The surface this binder covers is a patch of strands and adjoining loops on a DUF1653 domain-containing protein from Bacillota. Tyrosines, leucines and a proline share the patch with polar and positively charged side chains. The binder is a nanobody, numbered here sequentially along its chain and not by an antibody scheme.

Target sequence: MSNEIKVQRPYRHFKGNLYYVHSIVKHSETGEELVSYQMLYPPYDMYVRPLKMFQEKVEEGREDNITNQVYRFELYTGK

Starting nanobody: QVQLVESGGGLVQAGGSLRLSCAASGSIVSDYAMGWYRQAPGKQRELVAAIDSGGSTEYGDFVKGRFTISRGNAKNTVYLQMNSLSVEDTAVYYCAAGVYFQGRYIAFWWGQGTQVTVSS

Predicted complex (target, then binder):
Amino acid sequence: MSNEIKVQRPYRHFKGNLYYVHSIVKHSETGEELVSYQMLYPPYDMYVRPLKMFQEKVEEGREDNITNQVYRFELYTGK
Amino acid sequence: QVQLVESGGGLVQAGGSLRLSCAASGSIVSDYAMGWYRQAPGKQRELVAAIDSGGSTEYGDFVKGRFTISRGNAKNTVYLQMNSLSVEDTAVYYCAAGVYFQGRYIAFWWGQGTQVTVSS
């Protein structure tokens, strides 16, 4: 599986919103890897999400997959 | 790792000109838009100019034709030609890289800034 998450890069969520991935961190008690990322739109909140969940594919048949992405978050360059 | 390095700042008399340069490390930056922001003491950072990978440009309203952004041949370098400078242009100028998204420039990589001081 090669959906490697690159840090310090923008990602587009399949619903069309843009986020910036800052880092991958570890939960100090469980060891779980978490992606630290931020909205690139108001209110610019910071979030964490388990790395495995961040890497997931869009569920088949989602009506709100308006970008027609394979992965829930995909690297974005504007092309 | 993206790194942006500004040069060309300094002291200039009102009415004068300066050319700022920004060199980006890493080939991936050529796929992104680049731009300049500025921040004067006590003021919010504001967009000066941006240029996308295809050469389309955007300027802040205060520029009024005095500044020109351009991208170098390798697309890893951006320039800001600043003409007809006034004291109000005194600020730290930051090189930035980012994307155009939904009609607006969103910057997420930043240089350390270069001081431009315009004396009367």

All the structures that follow are computed, and each change in binding is a prediction, with no measurement behind it.

At the start, the nanobody's CDR3 loop rests V99 against the target's Y76 and T77, F101 against L18 and Y76, F108 against P10 and Y20, and W109 against R9 and Y20. From CDR1, Y32 meets the target's P10 and T77, while D31 forms a salt bridge with K79. Framework residue Q1 hydrogen-bonds to the target's Q8. Each step edits the working design, meaning the best nanobody so far, and an edit is kept only if the result ranks higher.

The first step is W109Y, which replaces a tryptophan that lies against the target's R9 and hydrogen-bonds to its Y20. The edit is predicted to weaken binding. The tyrosine cannot be placed with confidence, so its contacts are unknown. Its smaller ring may be unable to cover the arginine and reach the hydrogen-bond partner at once.

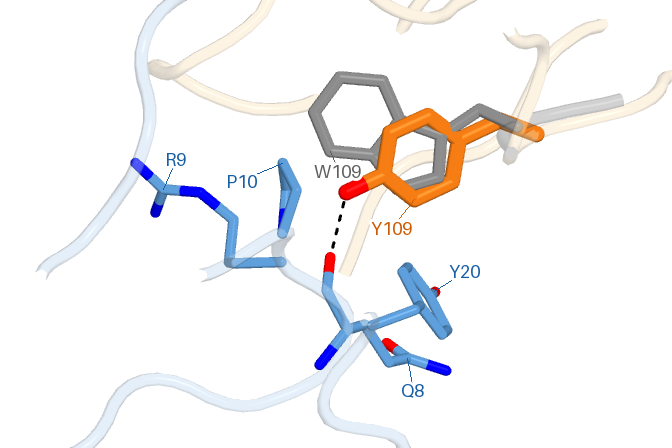
W109Y beside target residues Q8, R9, P10 and Y20, with the old side chain in gray, the new one in orange and the target's residues in blue. The close-ups each come from a single predicted structure, whose polar contacts are dashed; the text follows the consensus of the predictions, so the two can differ.

Next door, F108Y adds a hydroxyl to the ring that sits on the target's P10 and Y20. This is also predicted to weaken binding. No reliable pose emerges, but a hydroxyl needs both room and a partner, and this largely nonpolar spot may offer neither.

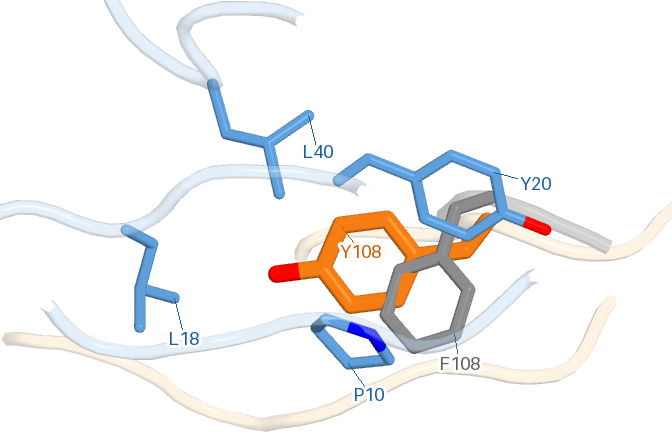
F108Y, shown with the target's P10, L18, Y20 and L40.

F101M exchanges the ring touching the target's L18 and Y76 for a flexible, sulfur-containing chain. Binding is predicted to weaken, and F101 stays. Where the methionine settles is uncertain. It is still hydrophobic, so the missing ingredient may be a flat, rigid face to lay against those neighbors.

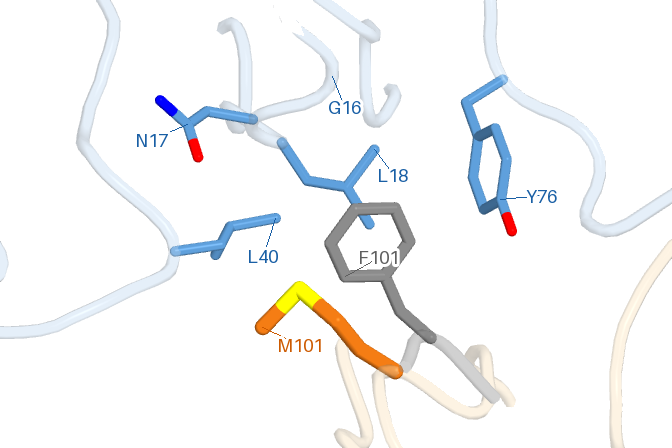
F101M among target residues G16, N17, L18, L40 and Y76.

With F108S, a small polar serine takes the place of the phenylalanine on the target's P10 and Y20. The edit is predicted to weaken binding sharply. The modelled pose is not dependable, though removing so much hydrocarbon would plausibly leave both target rings poorly covered.

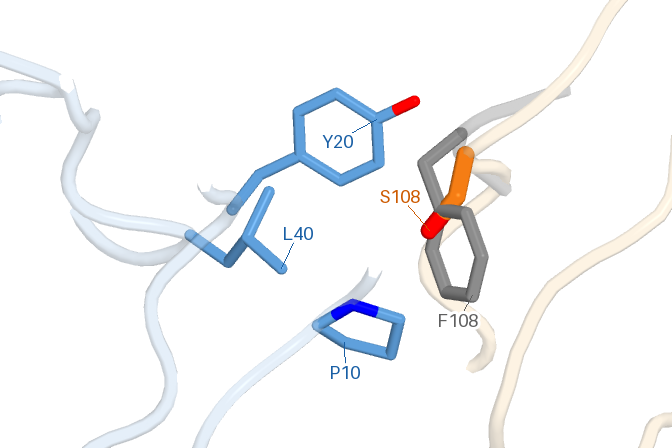
F108S laid onto the earlier design's pose, near the target's P10, Y20 and L40.

The next step pairs F101W with Q102R. The old phenylalanine contacts the target's L18 and Y76, while the glutamine only grazes its G16. Together the edits are predicted to strengthen binding, and both enter the working design. W101 keeps the earlier contacts, extends to the target's N17 and Y41, and hydrogen-bonds to the backbone of G16. R102 hydrogen-bonds to the target's N17. Tryptophan's broader ring and NH donor seem well suited here, but this step alone cannot divide the credit.

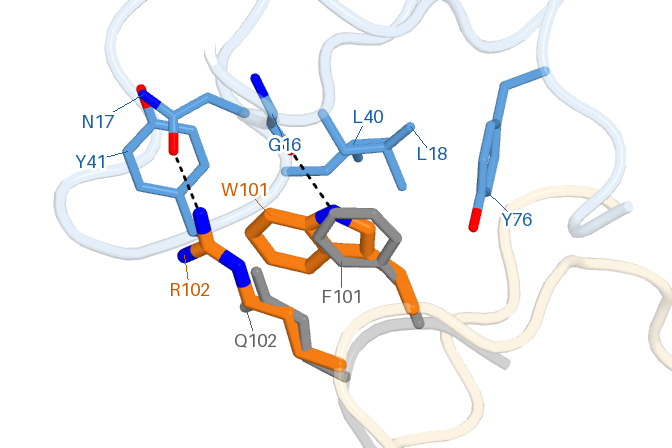
F101W and Q102R with target residues G16, N17, L18, L40, Y41 and Y76.

V99S and R102L come together, making the valine on the target's Y76 and T77 polar and the arginine bonded to its N17 nonpolar. The pair is predicted to weaken binding greatly and is dropped. Neither new side chain has a trustworthy position. Serine offers less surface for packing and leucine's side chain cannot hydrogen-bond, so either or both could be responsible.

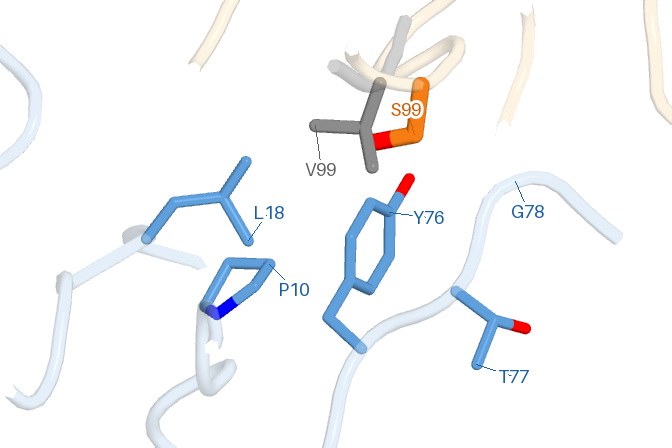
V99S near the target's P10, L18, Y76, T77 and G78.

In CDR1, Y32A trims the tyrosine lying against the target's P10 and T77 to a methyl group. Predicted binding weakens by a wide margin. The variant's geometry is unresolved, but alanine is probably too short to span the gap between those residues.

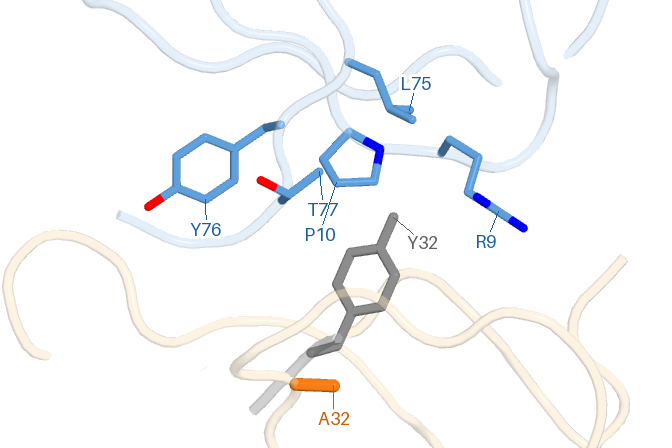
Y32A alongside target residues R9, P10, L75, Y76 and T77.

V99F puts an aromatic ring where valine nestles against the target's Y76 and T77. It is predicted to weaken binding severely. Without a reliable pose, crowding is only an inference: a space that suits a compact, branched side chain may have no room for phenylalanine.

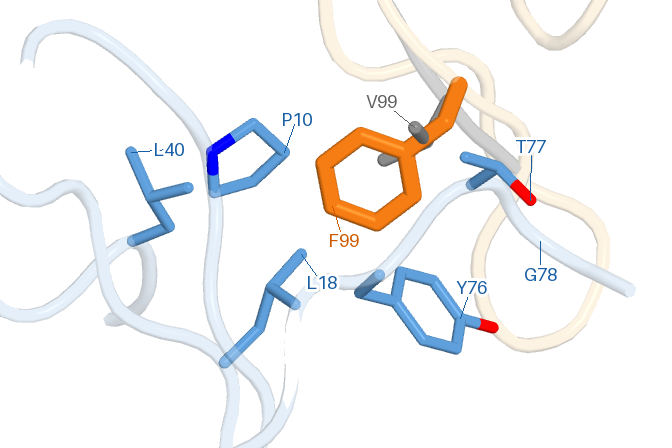
V99F laid onto the earlier design's pose, with the target's P10, L18, L40, Y76, T77 and G78.

W101F restores the starting phenylalanine while leaving R102 in place. The outgoing tryptophan bonds to the target's G16 backbone and touches N17, L18, Y41 and Y76. The reversal is predicted to weaken binding, so W101 remains. Phenylalanine holds on to only L18 and Y76, and although the nanobody's R102 picks up a hydrogen bond to the G16 backbone, that apparently does not compensate. This comparison isolates a contribution from the tryptophan itself.

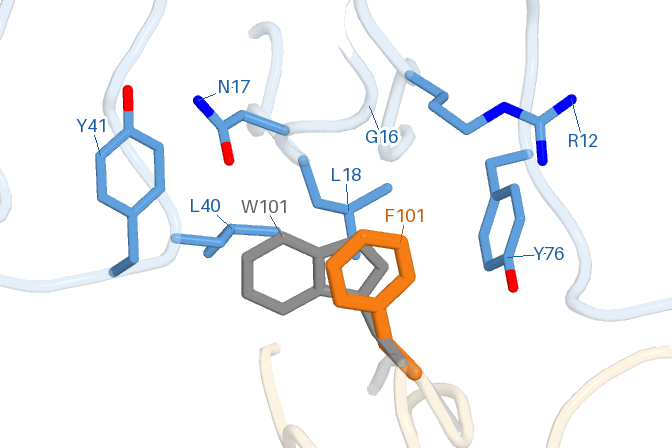
W101F surrounded by target residues R12, G16, N17, L18, L40, Y41 and Y76.

W109D substitutes a short acid for the tryptophan that leans on the target's R9 and bonds to its Y20. Binding is predicted to weaken substantially. The aspartate merely brushes Y20 and forms no salt bridge with R9. Elsewhere, the nanobody's Y32 gains contact with R9 as its I28 loses it, W101 leaves the target's Y41, and R102 loses its bond to the target's N17. These shifts suggest that the large ring helps seat the whole interface.

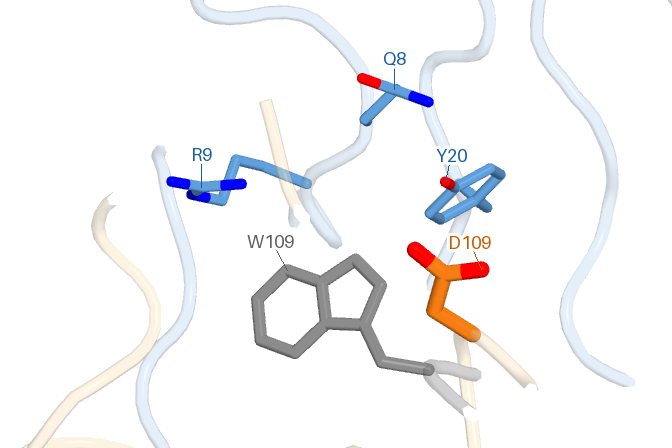
W109D next to the target's Q8, R9 and Y20.

I28D places an aspartate in CDR1, replacing an isoleucine that rests against the target's R9. The edit is predicted to strengthen binding and is carried forward. D28 forms a salt bridge with R9, and the nanobody's W109 gains a hydrogen bond to the target's Q8 backbone. The design also gives up the salt bridge from D31 to the target's K79 and the bond from R102 to its N17. Pairing with the arginine's charge probably outweighs those losses.

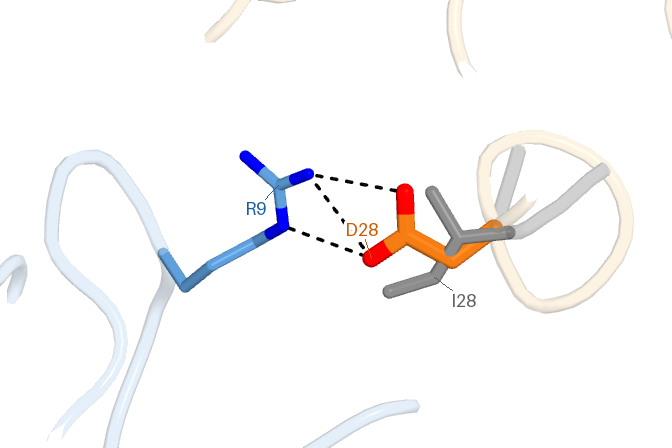
I28D and the target's R9.

D28E and D31Y then alter both of these CDR1 aspartates, the first paired with the target's R9 and the second now lying against its T77. The combination is predicted to weaken binding heavily, and neither edit is kept. The new side chains cannot be located with any certainty. Glutamate's extra length might spoil the salt bridge, or tyrosine might be too bulky, but the effects cannot be separated.

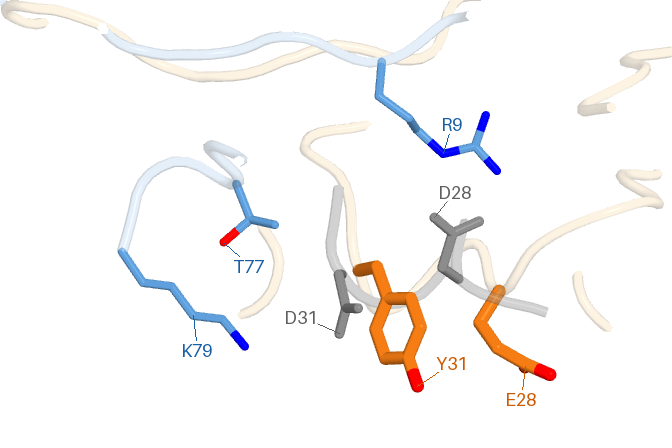
D28E and D31Y laid onto the earlier design's pose, beside target residues R9, T77 and K79.

Y32A is tried with D28 now present, again removing the ring that contacts the target's P10 and T77. As before, it is predicted to weaken binding sharply, and no dependable structure results. The nearby salt bridge does not appear to stand in for the tyrosine's packing.

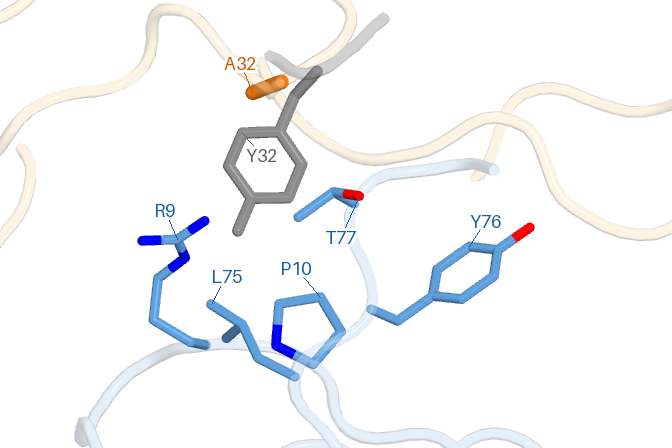
Y32A with the target's R9, P10, L75, Y76 and T77.

W101F is also revisited in this background, where the tryptophan still bonds to the target's G16 backbone and meets N17, L18, Y41 and Y76. Predicted binding weakens. Contact at this position shrinks to L18 and Y76, even as the nanobody's R102 gains hydrogen bonds to the G16 backbone and N17. Polar contacts from a flexible neighbor seem an incomplete replacement for the larger ring system.

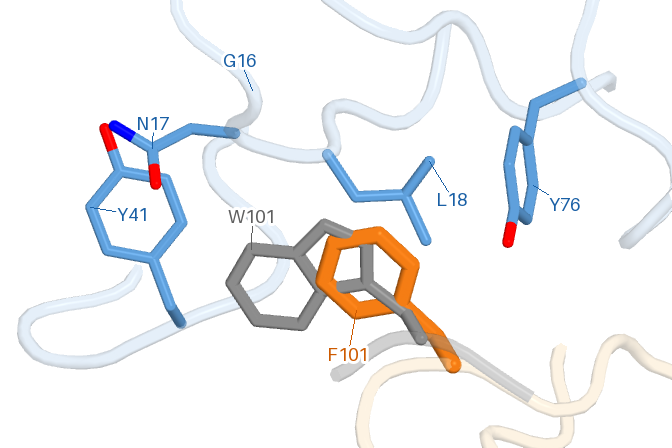
W101F near target residues G16, N17, L18, Y41 and Y76.

The following step applies W109Y to a tryptophan that now bonds to the target's Q8 backbone as well as to Y20, while still lying along R9. This time the edit is predicted to weaken binding greatly. Tyrosine retains only the bond to Q8. The nanobody's Y32 trades its packing against the target's P10 and T77 for a hydrogen bond to R9, and its I106 loses touch with the target's L40. Simply being aromatic appears insufficient at this position.

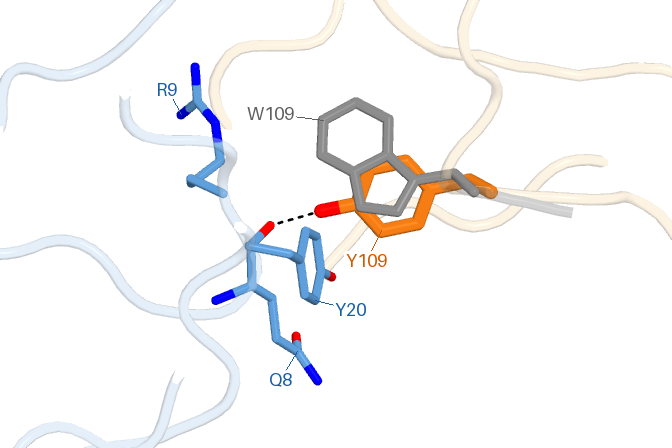
W109Y shown against the target's Q8, R9 and Y20.

W109N offers a small amide in place of the same tryptophan and its contacts with the target's Q8, R9 and Y20. The prediction is a steep weakening of binding. Asparagine finds no lasting contact, and CDR1 loosens: D28 loses its salt bridge to the target's R9, D31 leaves T77 and Y32 leaves P10. New links form from the nanobody's Q1 to the target's Q8, and from its D31 and S53 backbone to the target's K79. These scattered polar contacts apparently cannot make up for what is lost with the ring.

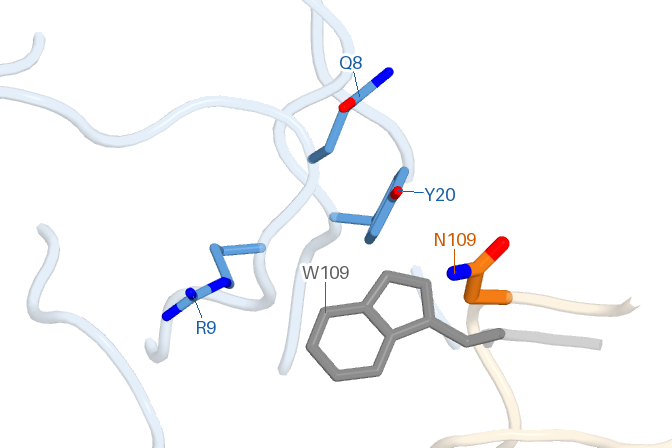
W109N beside target residues Q8, R9 and Y20.

D31T swaps the aspartate resting on the target's T77 for a neutral, branched threonine. It is predicted to weaken binding, so D31 stays. Threonine makes only glancing contact with T77. Poorer packing may explain this, perhaps along with the loss of negative charge near the target's K79, although the working design has no salt bridge there.

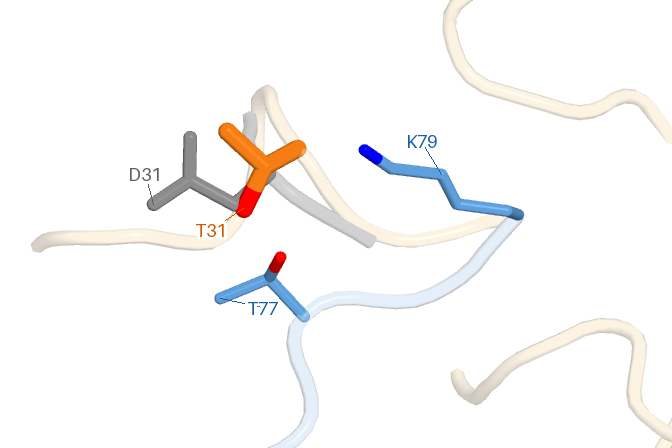
D31T with the target's T77 and K79.

F108L replaces the ring on the target's P10 and Y20 with a branched aliphatic side chain. The edit is predicted to strengthen binding and joins the working design. Leucine keeps both contacts and adds the target's L40. The nanobody's W109 now packs against P10 and Y20 too, and R102 regains its bond to the target's N17, while I106 leaves L40 and W109 loses its bond to the Q8 backbone. Given the tyrosine and serine results, this site seems to favor a medium-sized nonpolar group, which may let the neighboring tryptophan settle closer.

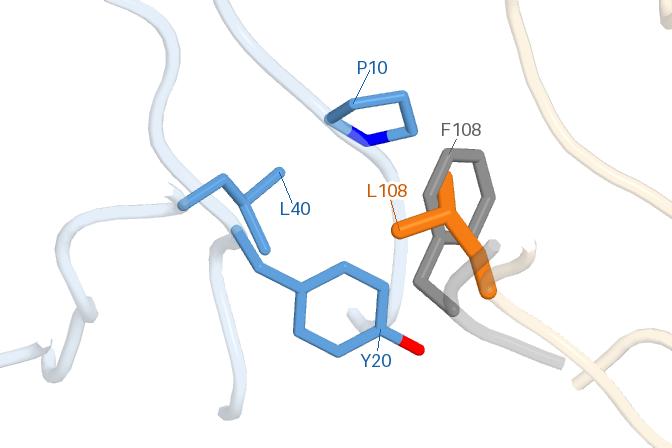
F108L among target residues P10, Y20 and L40.

The best design overall carries I28D, F101W, Q102R and F108L, a combination predicted to strengthen binding greatly relative to the start.

Final nanobody: QVQLVESGGGLVQAGGSLRLSCAASGSDVSDYAMGWYRQAPGKQRELVAAIDSGGSTEYGDFVKGRFTISRGNAKNTVYLQMNSLSVEDTAVYYCAAGVYWRGRYIALWWGQGTQVTVSS

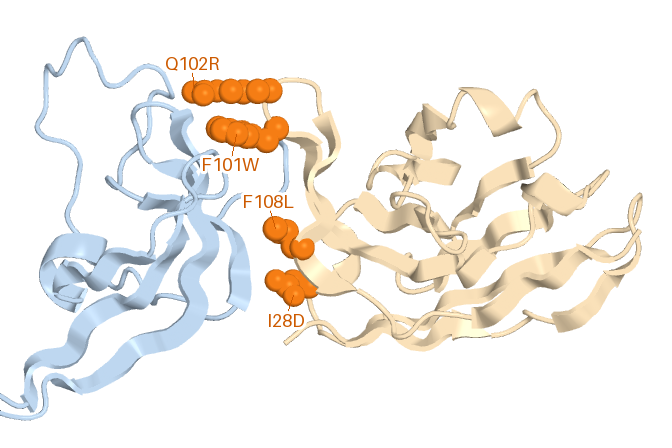
The whole final complex, with the target in pale blue, the nanobody in pale orange and the side chains that differ from the start as orange spheres.

For this target, the predictions favor a binder with broad rings in particular places. Tryptophan at nanobody position 109 covers the target's R9, P10 and Y20 and hydrogen-bonds to Y20. Tryptophan at 101 spreads over the target's N17, L18, Y41 and Y76 while bonding to the G16 backbone. Tyrosine at 32 spans the target's R9, P10 and T77. Alongside these rings, compact hydrophobic side chains do best: valine at 99 against the target's Y76 and T77, and leucine at 108 against its P10, Y20 and L40.

Among charged residues, the predictions favor an aspartate at nanobody position 28 to pair with the target's R9, and another at 31 beside its T77. Arginine at 102 can hydrogen-bond to the target's N17, though its own contribution is never isolated.

They disfavor smaller replacements at nanobody positions 32, 101 and 109, a bulky ring at 99, threonine at 31, and hydroxyl-bearing side chains at 108. Placement matters as much as chemistry: near the same target arginine, an aspartate is predicted to strengthen binding at position 28, where it forms a salt bridge, and to weaken it greatly at 109, where it displaces a tryptophan.